# Antibody variants against a Kushneria anti-anti-sigma factor

Target, the anti-anti-sigma factor from Kushneria: MSKALYSDDVVSLEAREGALYLKGAPGFHNASDLATSGIQWLQGFDGSQVSFNLCGVSRTSSATISVLLEWLRAAQFKKLEVDRITLSDSMRELIEMAELGDVFPAHETSFASAEEA

Starting antibody Fv, numbered sequentially along each chain: VH: QVQLQQSGPRLVRPSQTLSLTCAISGDSITKDGIAWSWIRQSPSRGLEWLGRTFYLLRFFNDYAVSVKSRITVNPDTSRNQFTLQLNSVTPEDTALYYCARDLDPSSLSPYTAFKYWGQGTLVTVSS VL: QSALTQPASVSGSPGQSITISCTGTSSDIGGYNSVNWYQQHPDKAPKVLLYEVSKRPSGVSSRFSGSKSGNTASLTISGLQAEDQADYHCSSDDDYDNEVFGGGTKLTVL

All structures and effects described here are computed rather than measured, and real binding may differ.

## Round 1: heavy G33P + L56R + L108G

Heavy Leu56, in CDR-H2, rests against target Ala31. Heavy Gly33, in CDR-H1, grazes target Phe28 and His29, while heavy Leu108, in CDR-H3, has no lasting contact. If these replacements were made, binding would probably improve.

Heavy Arg56 keeps the Ala31 contact, hydrogen-bonds to target Ser66 and forms a salt bridge with target Glu70. The other two positions gain no contacts, though the three effects cannot be separated. All three replacements are carried forward.

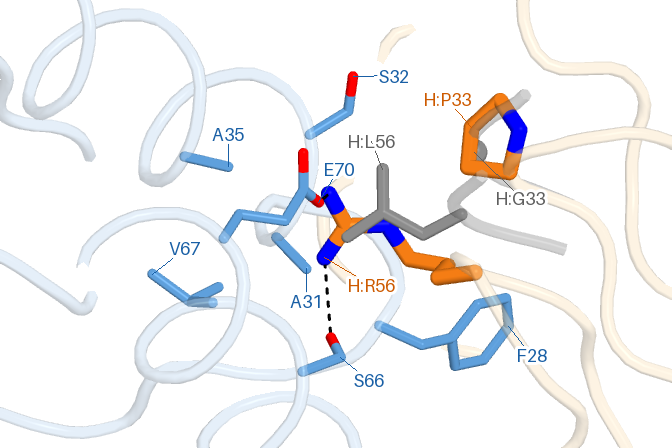
Heavy L56R and G33P near target Phe28, Ala31, Ser66 and Glu70, with old side chains gray, new ones orange and target residues blue. In every panel, a dashed line is a polar contact in that particular model; the description keeps to bonds found in a majority of the models.

## Round 2: heavy T112F

Heavy Thr112, in CDR-H3, only brushes target Phe28 and His29. If T112F is introduced, binding is predicted to improve.

The new ring lies against target Phe28, and heavy Pro110 and Tyr111 settle against target His29. Burying more nonpolar surface plausibly outweighs the losses, which include heavy Arg56 trading its bonds to target Ser66 and Glu70 for one to Ser32. The replacement is kept.

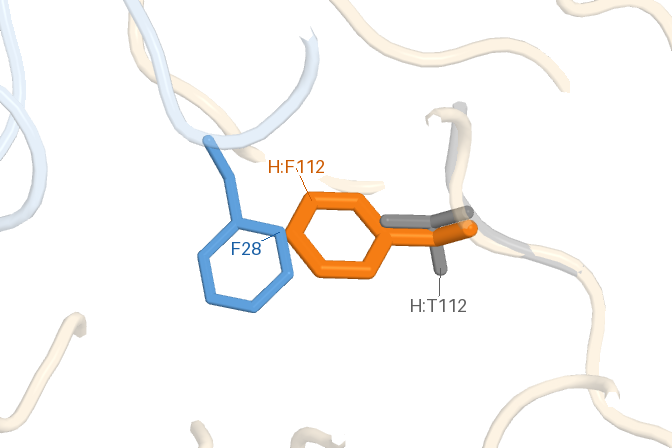
Heavy T112F beside target Phe28, with the old binder laid onto the new pose.

## Round 3: heavy R56F

Heavy Arg56 now hydrogen-bonds to target Ser32 and leans on Ser66. Were the binder to take on R56F, the expected result would be a large loss of binding.

The variant cannot be placed reliably on the target. A rigid ring with no hydrogen-bond donor probably suits these serines poorly. Arginine stays.

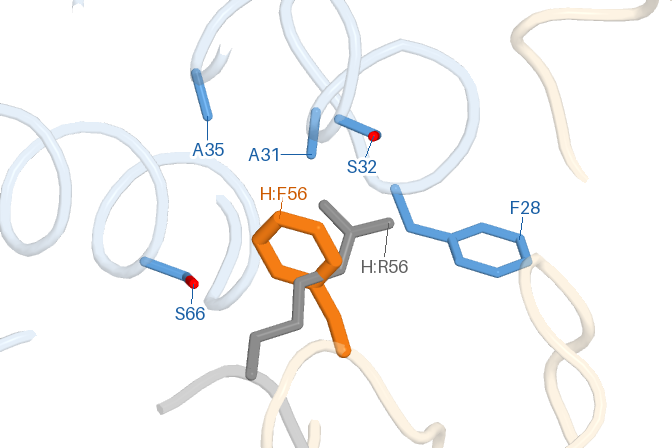
Heavy R56F among target Ala31, Ser32 and Ser66.

## Round 4: heavy F54I + heavy F112W + light D95Q

Heavy Phe54, in CDR-H2, touches target Phe28 and Ala63, and heavy Phe112 also meets Phe28. Light Asp95, in CDR-L3, forms a salt bridge with target Arg59. This variant is predicted to bind far less tightly than the best design so far.

No dependable complex emerges. Reshaping two side chains around target Phe28 could be responsible, as could removing a charge pair. None of the replacements is kept.

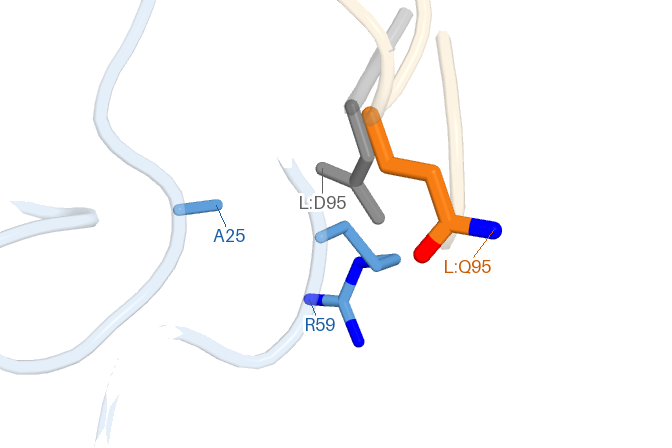
Light D95Q near target Ala25 and Arg59, with the variant laid onto the earlier pose.

## Round 5: heavy L57R

Heavy Leu57, in CDR-H2, lies along a target helix at Leu69, Glu70 and Arg73. If L57R were made, predicted binding would be about the same.

The arginine forms a salt bridge with target Glu70 but also approaches the positive Arg73. Attraction and repulsion may roughly cancel, so a new charge must be judged against all its neighbours. Leucine remains.

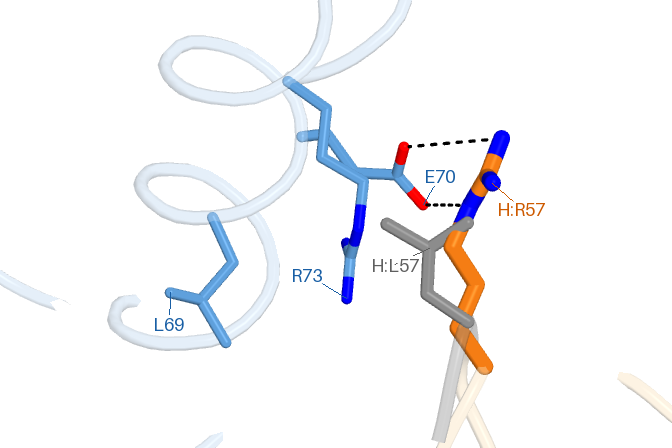
Heavy L57R facing target Leu69, Glu70 and Arg73.

## Round 6: heavy D102I

Heavy Asp102, in CDR-H3, touches target Phe28 and His29 in the starting design but has no stable contact in the best design so far. If D102I is introduced, binding is expected to improve.

Isoleucine sits against target Phe28. Elsewhere, heavy Arg56 regains its salt bridge with target Glu70, and light Tyr32 reaches target Arg59. A hydrocarbon probably suits the aromatic neighbour better than a carboxylate, which is costly to strip of water. The replacement is carried forward.

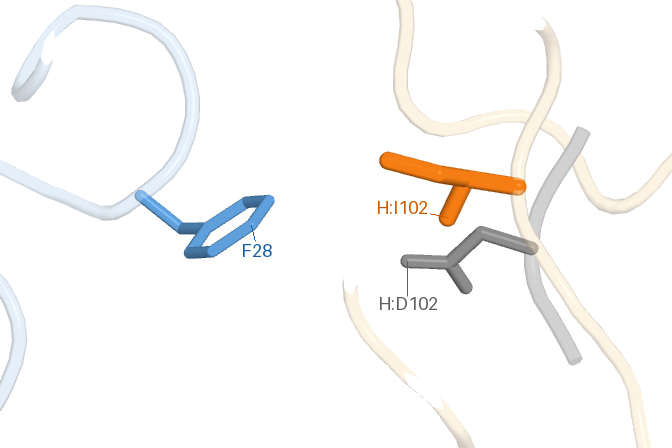
Heavy D102I next to target Phe28.

## Round 7: heavy F54T + heavy F60S + light D94W

Heavy Phe54 meets target Phe28 and Ala63, while heavy Phe60, also in CDR-H2, covers target Ser62, Ile65, Ser66 and Leu69. Light Asp94, in CDR-L3, hydrogen-bonds through its backbone to target Arg59. Were the binder to take on all three replacements, the predicted result would be a severe loss of binding.

The modelled arrangement is too uncertain to read contacts from. Small polar side chains likely cannot cover what two rings do, although the bulky tryptophan may also interfere. The variant is set aside.

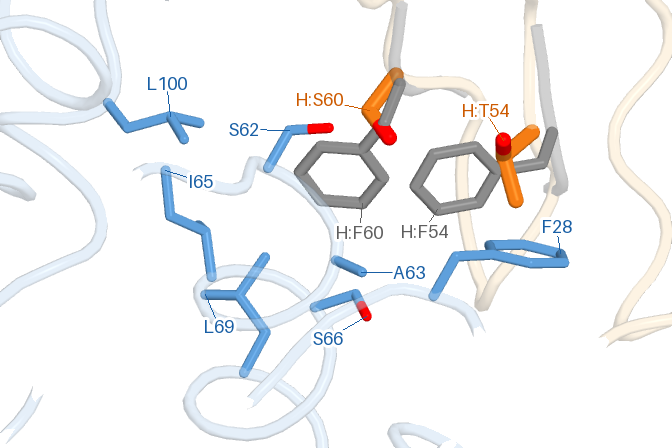
Heavy F60S and F54T near target Phe28, Ala63, Ile65 and Leu69, with the variant laid onto the earlier pose.

## Round 8: light Y32S

Light Tyr32, in CDR-L1, spans target Val10, Ala25 and Arg59, all in loops. The Y32S variant is expected to bind much less tightly than the best design so far.

Serine only skims target Arg59. Light Asp97 loses its salt bridge to that arginine, while light Asp95 gains one. Serine seems too short to fill the space between the loops, and tyrosine is retained.

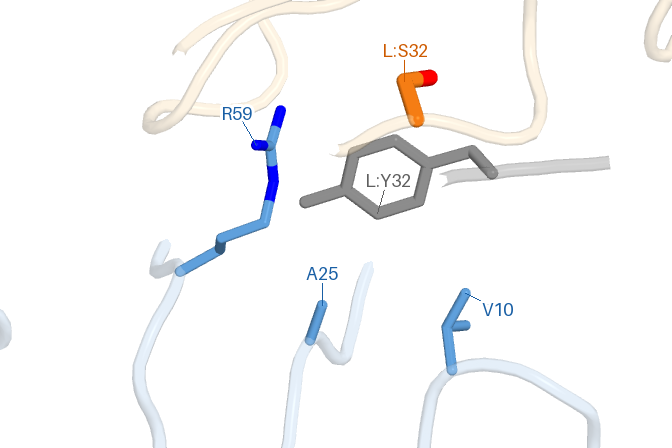
Light Y32S with target Val10, Ala25 and Arg59.

## Round 9: heavy F54E

Heavy Phe54, against target Phe28 and Ala63, now changes alone. If F54E were made, binding would probably be badly compromised.

Glutamate still reaches target Phe28 but loses Ala63, and the salt bridge from heavy Arg56 to target Glu70 disappears. This nonpolar patch appears to favor an aromatic ring over a charge. Phenylalanine stays.

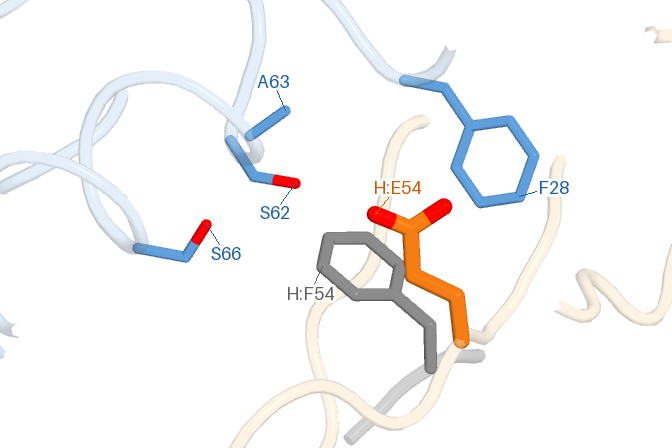
Heavy F54E near target Phe28, Ser62, Ala63 and Ser66.

## Round 10: heavy R56L

Heavy Arg56 touches target Ala31, Ser32 and Ser66 and pairs with Glu70. If the starting leucine is reintroduced, binding is predicted to weaken sharply.

No trustworthy placement results, but leucine can form neither a salt bridge nor side-chain hydrogen bonds. This single reversal suggests that arginine matters to the gain in round 1, and it is kept.

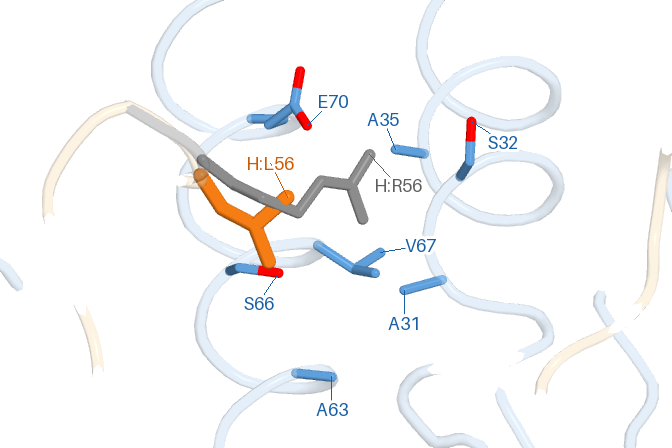
Heavy R56L near target Ala31, Ser32, Ser66 and Glu70, with the variant laid onto the earlier pose.

## Round 11: heavy R56H + F60H

Together, heavy Arg56 and Phe60 cover the target helix from Ser62 to Glu70. Were both to become histidine, the expected result would be a large loss of binding.

The binder's position is again uncertain. Histidine lacks the reach and reliable charge of arginine and is more polar than phenylalanine, so either replacement could be at fault. Neither is adopted.

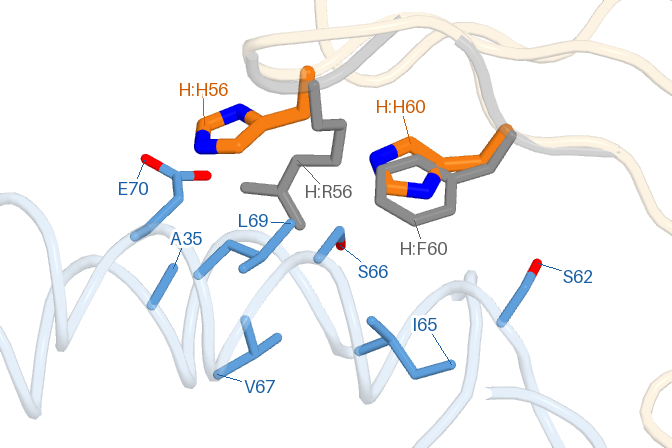
Heavy R56H and F60H along target Ser62, Ile65, Ser66, Leu69 and Glu70, with the variant laid onto the earlier pose.

## Round 12: heavy F112T + light S34Q

Heavy Phe112 now contacts target Phe28 and His29, whereas light Ser34, in CDR-L1, has no consistent target partner. This variant is predicted to bind more tightly than the best design so far.

The restored threonine holds no lasting contact, but light Gln34 reaches target His29 and heavy Pro110 meets Phe28. Heavy Arg56 also recovers its hydrogen bond to target Ser32. With heavy Ile102 present, the ring added in round 2 may be dispensable, though neither replacement can be credited alone. Both are carried forward.

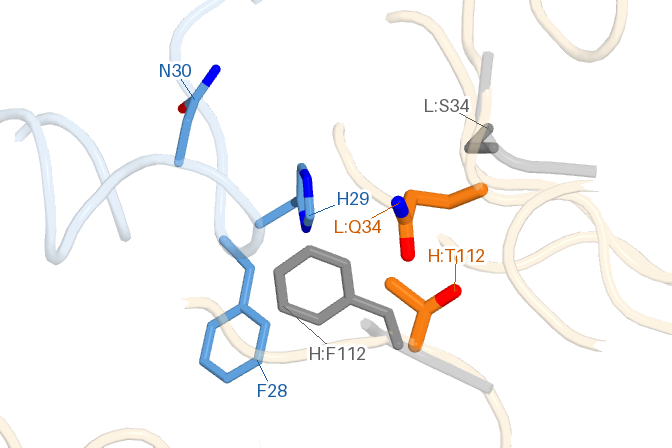
Heavy F112T and light S34Q around target Phe28, His29 and Asn30.

## Round 13: heavy L57K + R58Y + F60I

Heavy Leu57 and Phe60 line the target helix between Ser62 and Arg73, while heavy Arg58 lightly touches target Leu69, Leu100 and Val103. If these CDR-H2 replacements were made, binding would probably be greatly compromised.

Heavy Ile60 retains only target Ser62, heavy Lys57 and Tyr58 make glancing contacts, and heavy Arg56 loses its hold on target Ala31 and Ser32. The loop appears to slip as its hydrophobic face changes. The replacements are dropped.

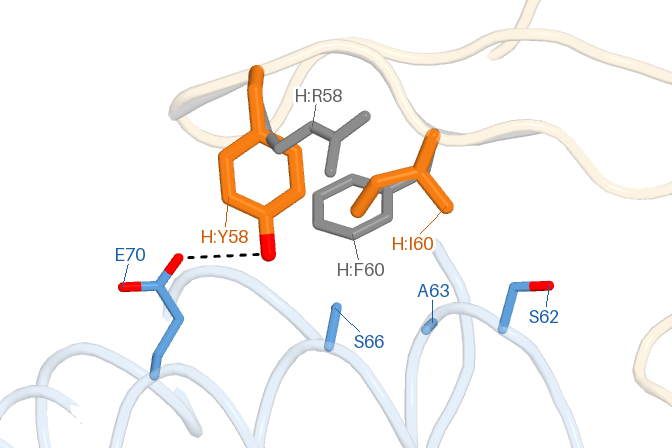
Heavy F60I and R58Y near target Ser62, Ser66 and Glu70, with the old binder laid onto the new pose.

## Round 14: heavy R56K + light Y96W + light D97N

Heavy Arg56 bonds to target Ser32, Ser66 and Glu70. In CDR-L3, light Tyr96 grazes target Thr60, while light Asp97 pairs with target Arg59 and hydrogen-bonds to Ser61 and the Phe28 backbone. If these replacements are introduced, binding is expected to weaken.

Heavy Lys56 keeps the hydrogen bond to target Ser32, light Asn97 preserves the aspartate's hydrogen bonds, and light Trp96 stays peripheral. Both salt bridges are gone, however, which plausibly explains the cost of such conservative changes. None is kept.

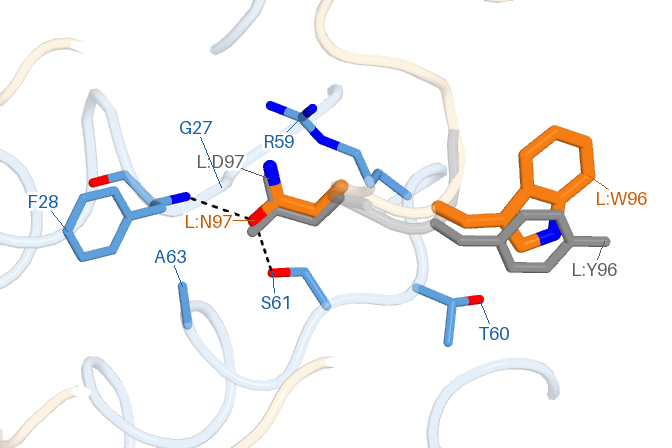
Light D97N and Y96W beside target Phe28, Arg59, Thr60 and Ser61.

## The resulting design

The best design overall comes from round 12 and is predicted to bind far better than the start. It carries heavy G33P + L56R + D102I + L108G and light S34Q.

Final sequence: VH: QVQLQQSGPRLVRPSQTLSLTCAISGDSITKDPIAWSWIRQSPSRGLEWLGRTFYRLRFFNDYAVSVKSRITVNPDTSRNQFTLQLNSVTPEDTALYYCARILDPSSGSPYTAFKYWGQGTLVTVSS VL: QSALTQPASVSGSPGQSITISCTGTSSDIGGYNQVNWYQQHPDKAPKVLLYEVSKRPSGVSSRFSGSKSGNTASLTISGLQAEDQADYHCSSDDDYDNEVFGGGTKLTVL

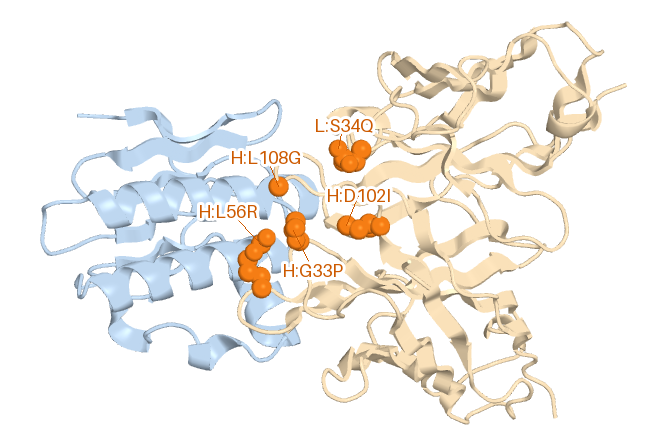
The whole final complex, with the target pale blue, the binder pale orange and side chains that differ from the start as orange spheres.

## What this target wants from a binder

The predictions favor nonpolar side chains around target Phe28: an aromatic ring at heavy 54 and isoleucine at heavy 102, supported by heavy Pro110. With light Gln34 beside target His29, heavy 112 can be small.

Along the target helix, they favor arginine at heavy 56, able to reach target Ser32, Ser66 and Glu70, beside phenylalanine at heavy 60. Leucine suffices at heavy 57, where arginine brings no net gain. At the target loops, they favor a large aromatic at light 32 and acidic CDR-L3 residues, such as light Asp93 and Asp97, facing target Arg59.

They disfavor negative charge beside target Phe28, hydrophobic substitutes for heavy Arg56 and a small residue at light 32. Shrinking heavy Phe60 or neutralizing the CDR-L3 aspartates also looks risky, though that evidence comes only from combined replacements.